Mutating a nanobody against a Ktedonobacterales SH3 domain-containing protein

The target was an SH3 domain-containing protein from Ktedonobacterales, possibly a single domain of it.

Target sequence: MNRPQADPRRTCHVTKDYQASSPDPISVEAYESFAVSEKRSAWEDNPAWIWVWCTDQRGKSGWMPKNIIHMDADTKVGMTSSAYNAIELTVTVGQKLTIEHEESGWYWCYDQLGNHGWVPISHVLILS

Starting nanobody, numbered sequentially rather than by an antibody scheme: EVQLVESGGGVVQPGRSLRLSCAASGFTISRYNMHWVRQAPGKGLEWIGNIRSRGSTSYNPSLKSLVTISRDDSTNTLYLQMNSLRAEDTAIYYCAREVYSEDNGISSYRFGSWGKGTLVTVSS

A model of the two together, with the target as the first chain:
Amino acid sequence: MNRPQADPRRTCHVTKDYQASSPDPISVEAYESFAVSEKRSAWEDNPAWIWVWCTDQRGKSGWMPKNIIHMDADTKVGMTSSAYNAIELTVTVGQKLTIEHEESGWYWCYDQLGNHGWVPISHVLILS
Amino acid sequence: EVQLVESGGGVVQPGRSLRLSCAASGFTISRYNMHWVRQAPGKGLEWIGNIRSRGSTSYNPSLKSLVTISRDDSTNTLYLQMNSLRAEDTAIYYCAREVYSEDNGISSYRFGSWGKGTLVTVSS
């Protein structure tokens, strides 16, 4: 099996449909503050994949990975060192996606039409 | 020891049907998502489809009308039924076990165990 040596990006194939949940969720720039709620979810019941319900300064809410949040426990104000957008990608079986990075059980992906968003890693497969 | 052994390949005439088998040992097949993939001469891997641990299936849309994946949990065996075979279906066919892996903090689902493959040649 030949592998391209110069391409760090990974292609994956959708093996289960996923429907994006929100068209305009929380979106923050690096070091932009946002409100951190008490609401938590463990994606697929994995204790390493904790997501936190947060609200940006526009009033838009969404799930953010606990791992990227720097939070003041007293004020419930959070921030991230990089920009974060909670937008998800609607995908169907057989579709090819390019993986940019992974966080807490999800991939940040681009489809072949230039759309981007989060997709659960359990809904895709890396063939190589 | 995890082992996957494909069989049922061979030379077959166009238009015919063929059923491939994958005998699994060292693990319980119904506890994993199992896949069929193929590689035609000079081409990359092509995903055919899967059967999930709970029994649901998904197929490559380009092949969906031509293939069916099933398993027999009592014999720990995975099957691929192929119909209306064409010359372009000539390939080595592999069964593979899906695994979760972490590599340098990157989580993925990929194939962790592969069979050696069985060659199907569609030729008149």

Structures and outcomes alike were computed, so predicted interfaces, not laboratory measurements, decided each comparison.

Once Y109K was made in CDR3, binding was expected to fall far below that of the starting design, which served as the reference. The binder's Tyr109 had rested against Ile121 and Ser122 in a target helix, with a backbone-to-backbone hydrogen bond to target Ile126. The lysine mutant could not be placed reliably. A flexible, charged chain was plausibly a poor substitute for tyrosine beside Ile121.

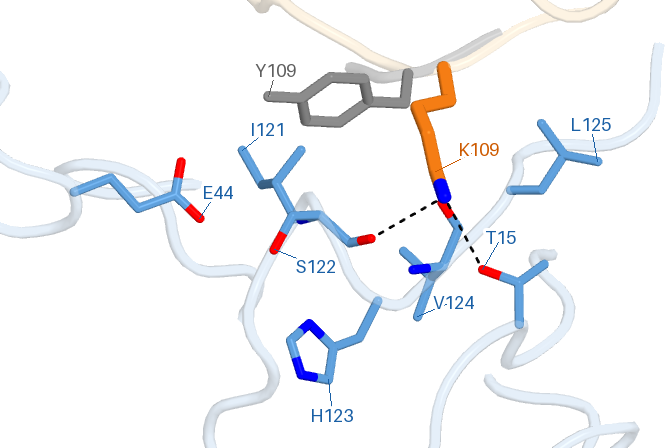
Y109K is shown near target Ile121, Ser122 and Leu125, with the old side chain gray, the new one orange and target residues blue. In every panel, a dashed line is a polar contact in that particular model; only those that persist from model to model count as bonds in the text.

One would have expected R52Q+Y100R+S107R to bind far more weakly than the reference. Binder Arg52 had hydrogen-bonded to the backbone of target Thr15, binder Tyr100 had lain against target Trp49, and the backbone of binder Ser107 had hydrogen-bonded to target Tyr107. No dependable complex emerged, and with three contact sites altered together, no single mutation could be blamed.

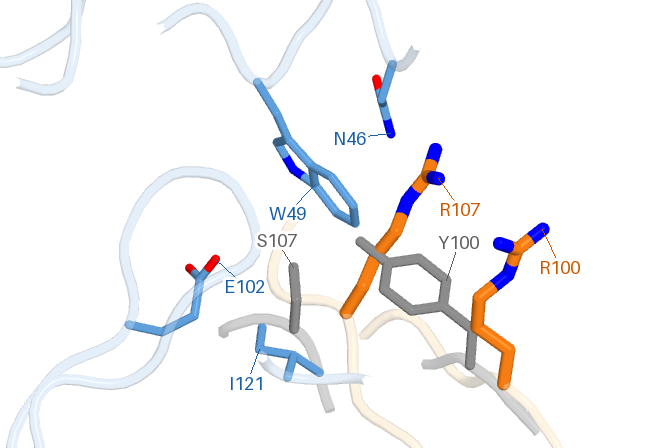
S107R and Y100R are shown with target Asn46, Trp49, Glu102 and Ile121.

Y109T, applied to the reference, yielded a much looser predicted binder. Its position on the target was uncertain. Threonine is neutral, so added charge could not be the whole problem at position 109. More likely, neither replacement reproduced the fit of tyrosine against target Ile121 and Ser122.

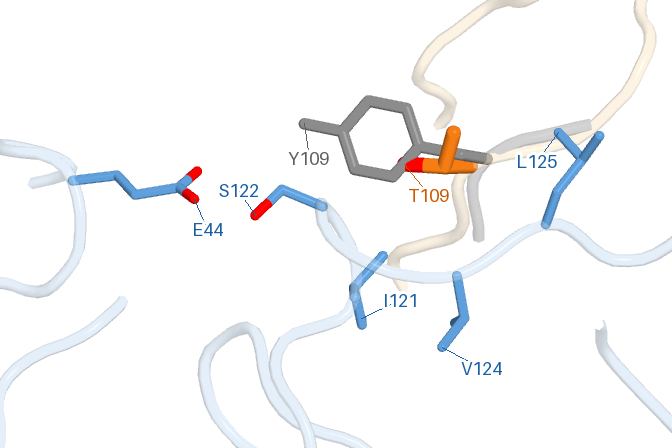
Y109T is shown with target Ile121, Ser122, Val124 and Leu125.

Modelling E98L suggested far poorer binding. Glu98 in CDR3 had touched target Leu125, for which another leucine might seem a natural partner, yet the mutant had no well-defined binding mode. That contact did not explain the loss, though the glutamate may have helped shape CDR3.

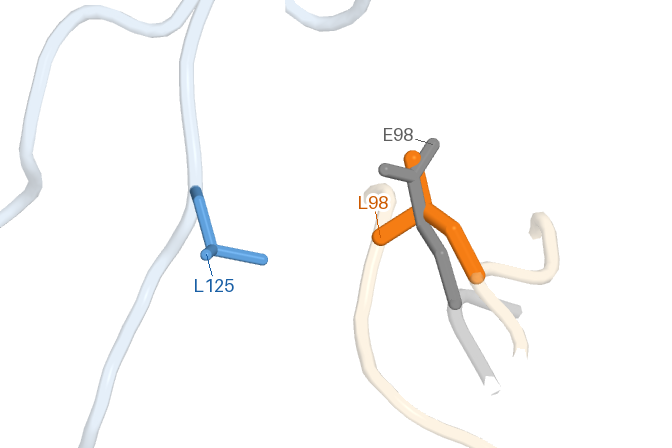
E98L is shown beside target Leu125.

When F111Y was introduced, the prediction was much looser binding. Phe111 in CDR3 had sat against target Leu125 and Leu127, whereas the mutant found no convincing placement. Tyrosine adds only a hydroxyl, so this hydrophobic site probably tolerated the extra length or polarity badly.

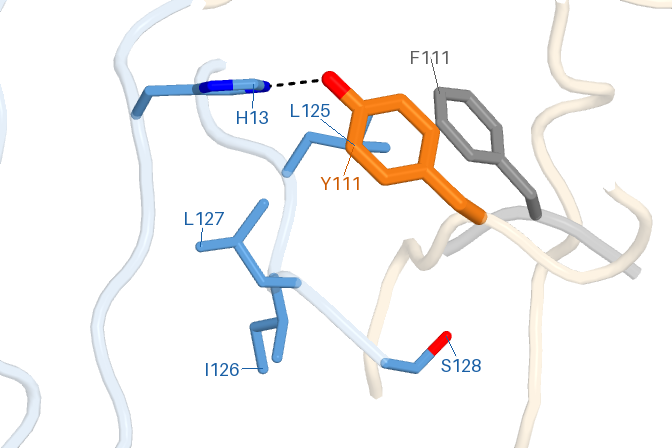
F111Y is shown with target His13, Leu125 and Leu127.

The H35F mutant's predicted affinity sank far below the reference. His35 in CDR1 had also contacted target Leu125. With no trustworthy complex to inspect, one could only infer that phenylalanine was too bulky there or lacked polar groups the binder needed.

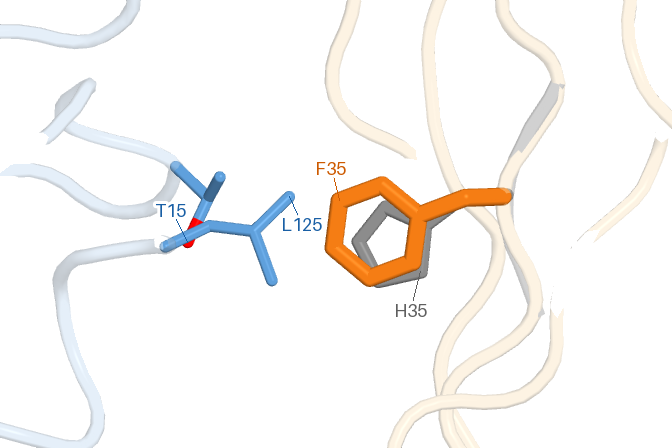
H35F is laid onto the reference pose, beside target Thr15 and Leu125.

Once F111I was made, binding was expected to increase relative to the reference. Ile111 kept the contacts with target Leu125 and Leu127, while those of the framework changed: binder Val37 reached target Leu127, and binder Trp47 exchanged that leucine for target His13. A smaller side chain that remained nonpolar may have let the framework settle more snugly. This mutant became the reference.

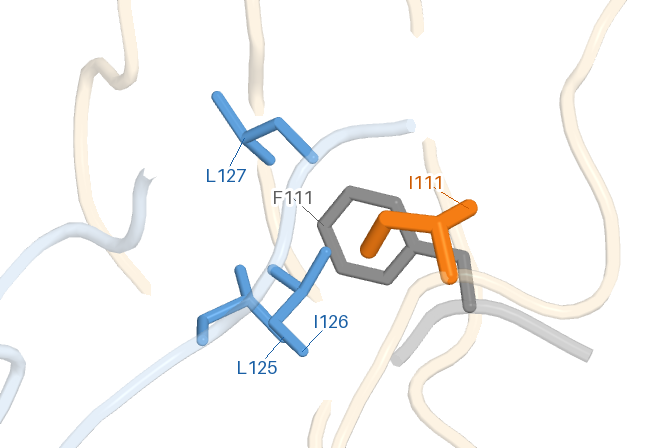
F111I is shown with target Leu125, Ile126 and Leu127.

One would have expected Y59I+I106F+I111P to bind far more tightly than the new reference. Ile106 in CDR3 had only grazed target Glu102, but Phe106 nestled among target Arg10, Ile99, Glu102, Tyr107 and Ile126. A broad aromatic ring can cover both hydrophobic groups and the carbon stems of charged side chains. Binder Pro111 retained target Leu125 and Leu127, and binder residue 59 still just brushed target Val93. The ring offered the most visible explanation, although no mutant isolated it. All three mutations were carried forward into the reference.

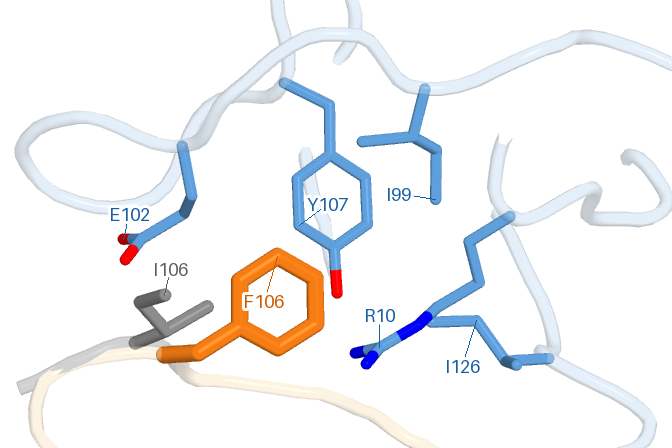
I106F is shown with target Arg10, Ile99, Glu102, Tyr107 and Ile126.

N50L+F106T+S107F, applied to that reference, yielded a far looser predicted binder. Binder Asn50 had made only marginal contact with target Thr15, but the other mutations removed the Phe106 ring and enlarged Ser107, whose backbone had bonded to target Tyr107. The complex could not be modelled with confidence. An aromatic ring one position along apparently did not compensate, though the individual effects remained unresolved.

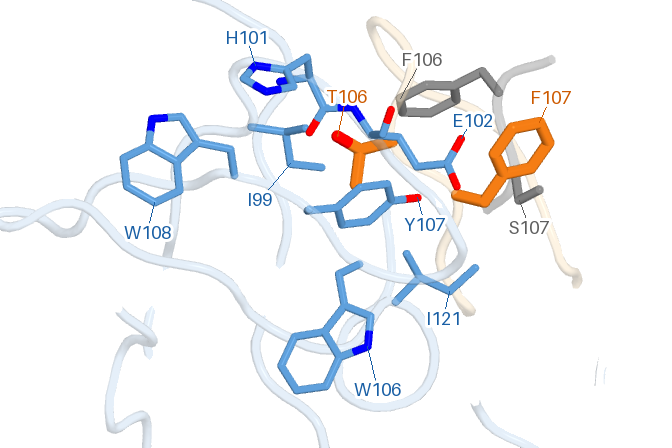
F106T and S107F are laid onto the reference pose, near target Ile99, Glu102, Tyr107 and Ile121.

Modelling S107M alone suggested much poorer binding. Binder Ser107 had reached target Tyr107 through its backbone, which methionine could in principle also do, yet the mutant lacked a reliable pose. A small side chain may have been necessary for this stretch of CDR3 to lie against the target.

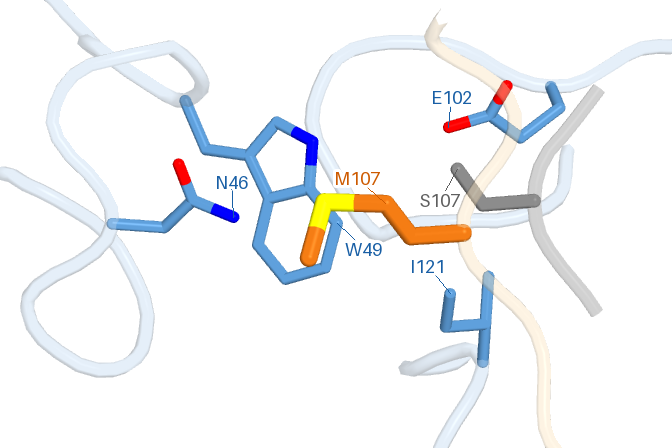
S107M is laid onto the reference pose, near target Asn46, Trp49, Glu102 and Ile121.

When R54S was introduced, predicted binding loosened greatly. Arg54 in CDR2 had no consistent partner on the target, but without it no credible complex was obtained. The contacts did not explain this result.

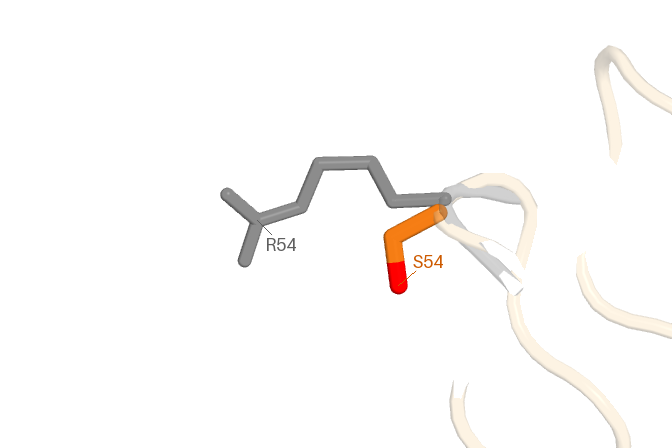
R54S is laid onto the reference pose, with no target residue close enough to draw.

The S58Y mutant's computed affinity dropped far below the reference. Ser58 in CDR2 had hydrogen-bonded to the backbone of target Thr15 and touched target Val93. Tyr58 kept Val93 and reached target Lys16, but the binder shifted, and the bonds to Thr15 from both residue 58 and binder Arg52 disappeared. The bulky ring probably displaced CDR2 from this target loop.

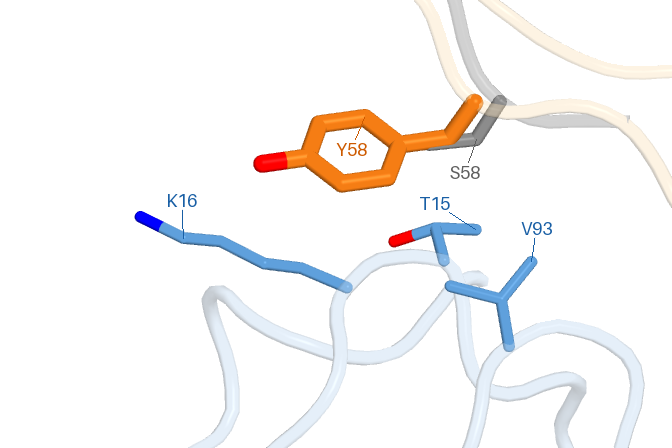
S58Y is shown with target Thr15, Lys16 and Val93.

Once Y109F was made, binding was expected to decrease sharply. Phenylalanine preserved the ring that had faced target Ile121 and Ser122, yet the mutant's placement was unreliable. This pointed to a role for the tyrosine hydroxyl, which the contacts did not account for, since the bond to target Ile126 involved only backbone atoms.

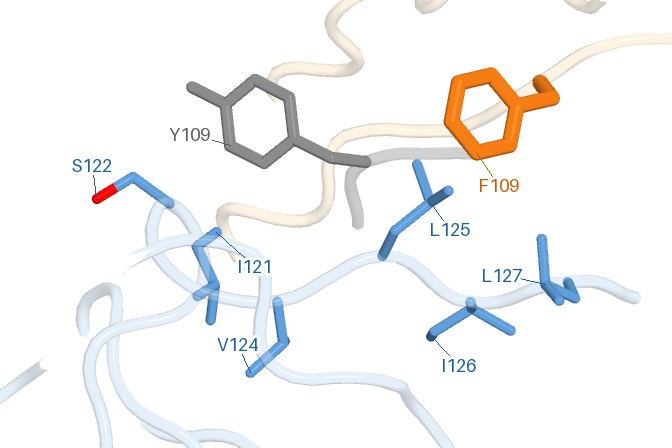
Y109F is laid onto the reference pose, near target Ile121, Ser122 and Ile126.

One would have expected S58D+G105Q+R110Q to bind more weakly than the reference. Binder Asp58 stayed against target Val93 but lost the hydrogen bond to target Thr15, and binder Gln105, like the glycine, scarcely met target Glu102. Binder Gln110 kept its contact with target Ile126 while removing a positive charge near target Arg10. Any relief of repulsion seemed to be outweighed, perhaps because aspartate lacks serine's donor hydroxyl, though these mutations were not tested separately.

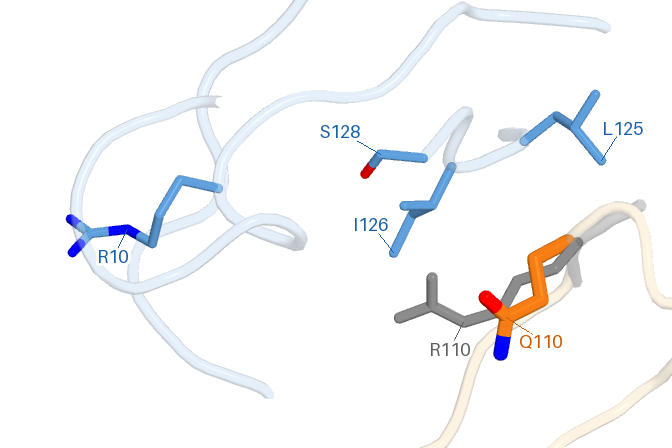
R110Q is shown with target Arg10, Leu125, Ile126 and Ser128.

S108K+Y109I+R110T, applied to the reference, yielded a much looser predicted binder. Binder Ser108 had skimmed target Tyr107, Ile121 and Ile126, whereas Lys108 leaned on Ile126, as did both the old and new residue 110. Binder Ile109 preserved the contacts with the target helix and the backbone bond to Ile126. With so much retained, the contacts gave no clear cause. The loss was consistent with the other replacements of Tyr109, but could not be assigned to that position alone.

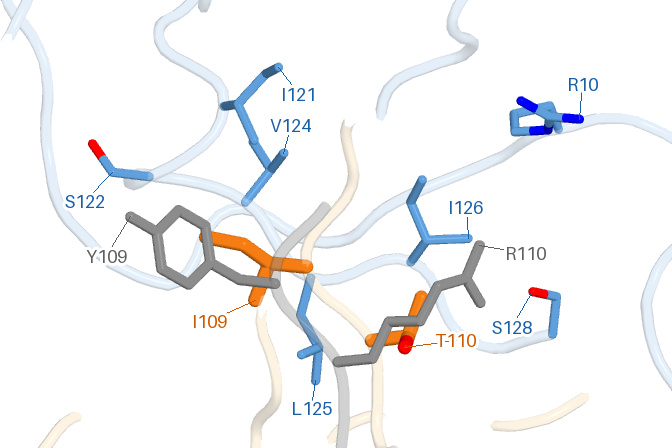
Y109I and R110T are shown with target Arg10, Ile121, Ser122 and Ile126.

The best design overall carried Y59I+I106F+F111P relative to the start. It was predicted to bind far better than the starting nanobody, through a confidently modelled interface.

Final sequence: EVQLVESGGGVVQPGRSLRLSCAASGFTISRYNMHWVRQAPGKGLEWIGNIRSRGSTSINPSLKSLVTISRDDSTNTLYLQMNSLRAEDTAIYYCAREVYSEDNGFSSYRPGSWGKGTLVTVSS

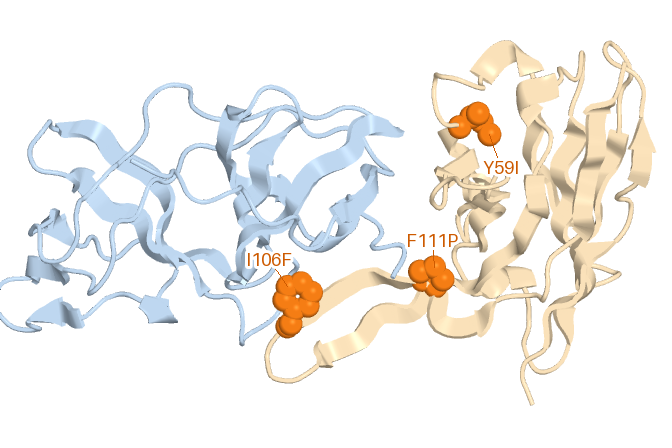
The final complex is shown with the target pale blue, the binder pale orange and the side chains of Y59I+I106F+F111P as orange spheres.

The predictions favored a binder that covered target Leu125 with His35 and Glu98, and target Leu127 with framework Val37 and Leu45. A compact nonpolar residue at binder position 111, isoleucine or proline, bridged both leucines, while framework Trp47 covered target His13, Thr15, Val93 and Gly94. The preferred CDR3 had three aromatic residues: Tyr100 on target Trp49, Phe106 in the patch around target Ile99 and Tyr107, and specifically tyrosine at 109 against the target helix, although positions 100 and 106 were only changed in combinations. In CDR2, Arg52 and a small hydrogen-bond donor, Ser58, held the backbone of target Thr15.

The predictions disfavored bulk at binder positions 58 and 107, tyrosine at 111, and every tested replacement of Tyr109. They also argued against making His35 or Glu98 more hydrophobic simply because each faced a leucine, and against treating Arg54 as dispensable because it lacked a steady contact.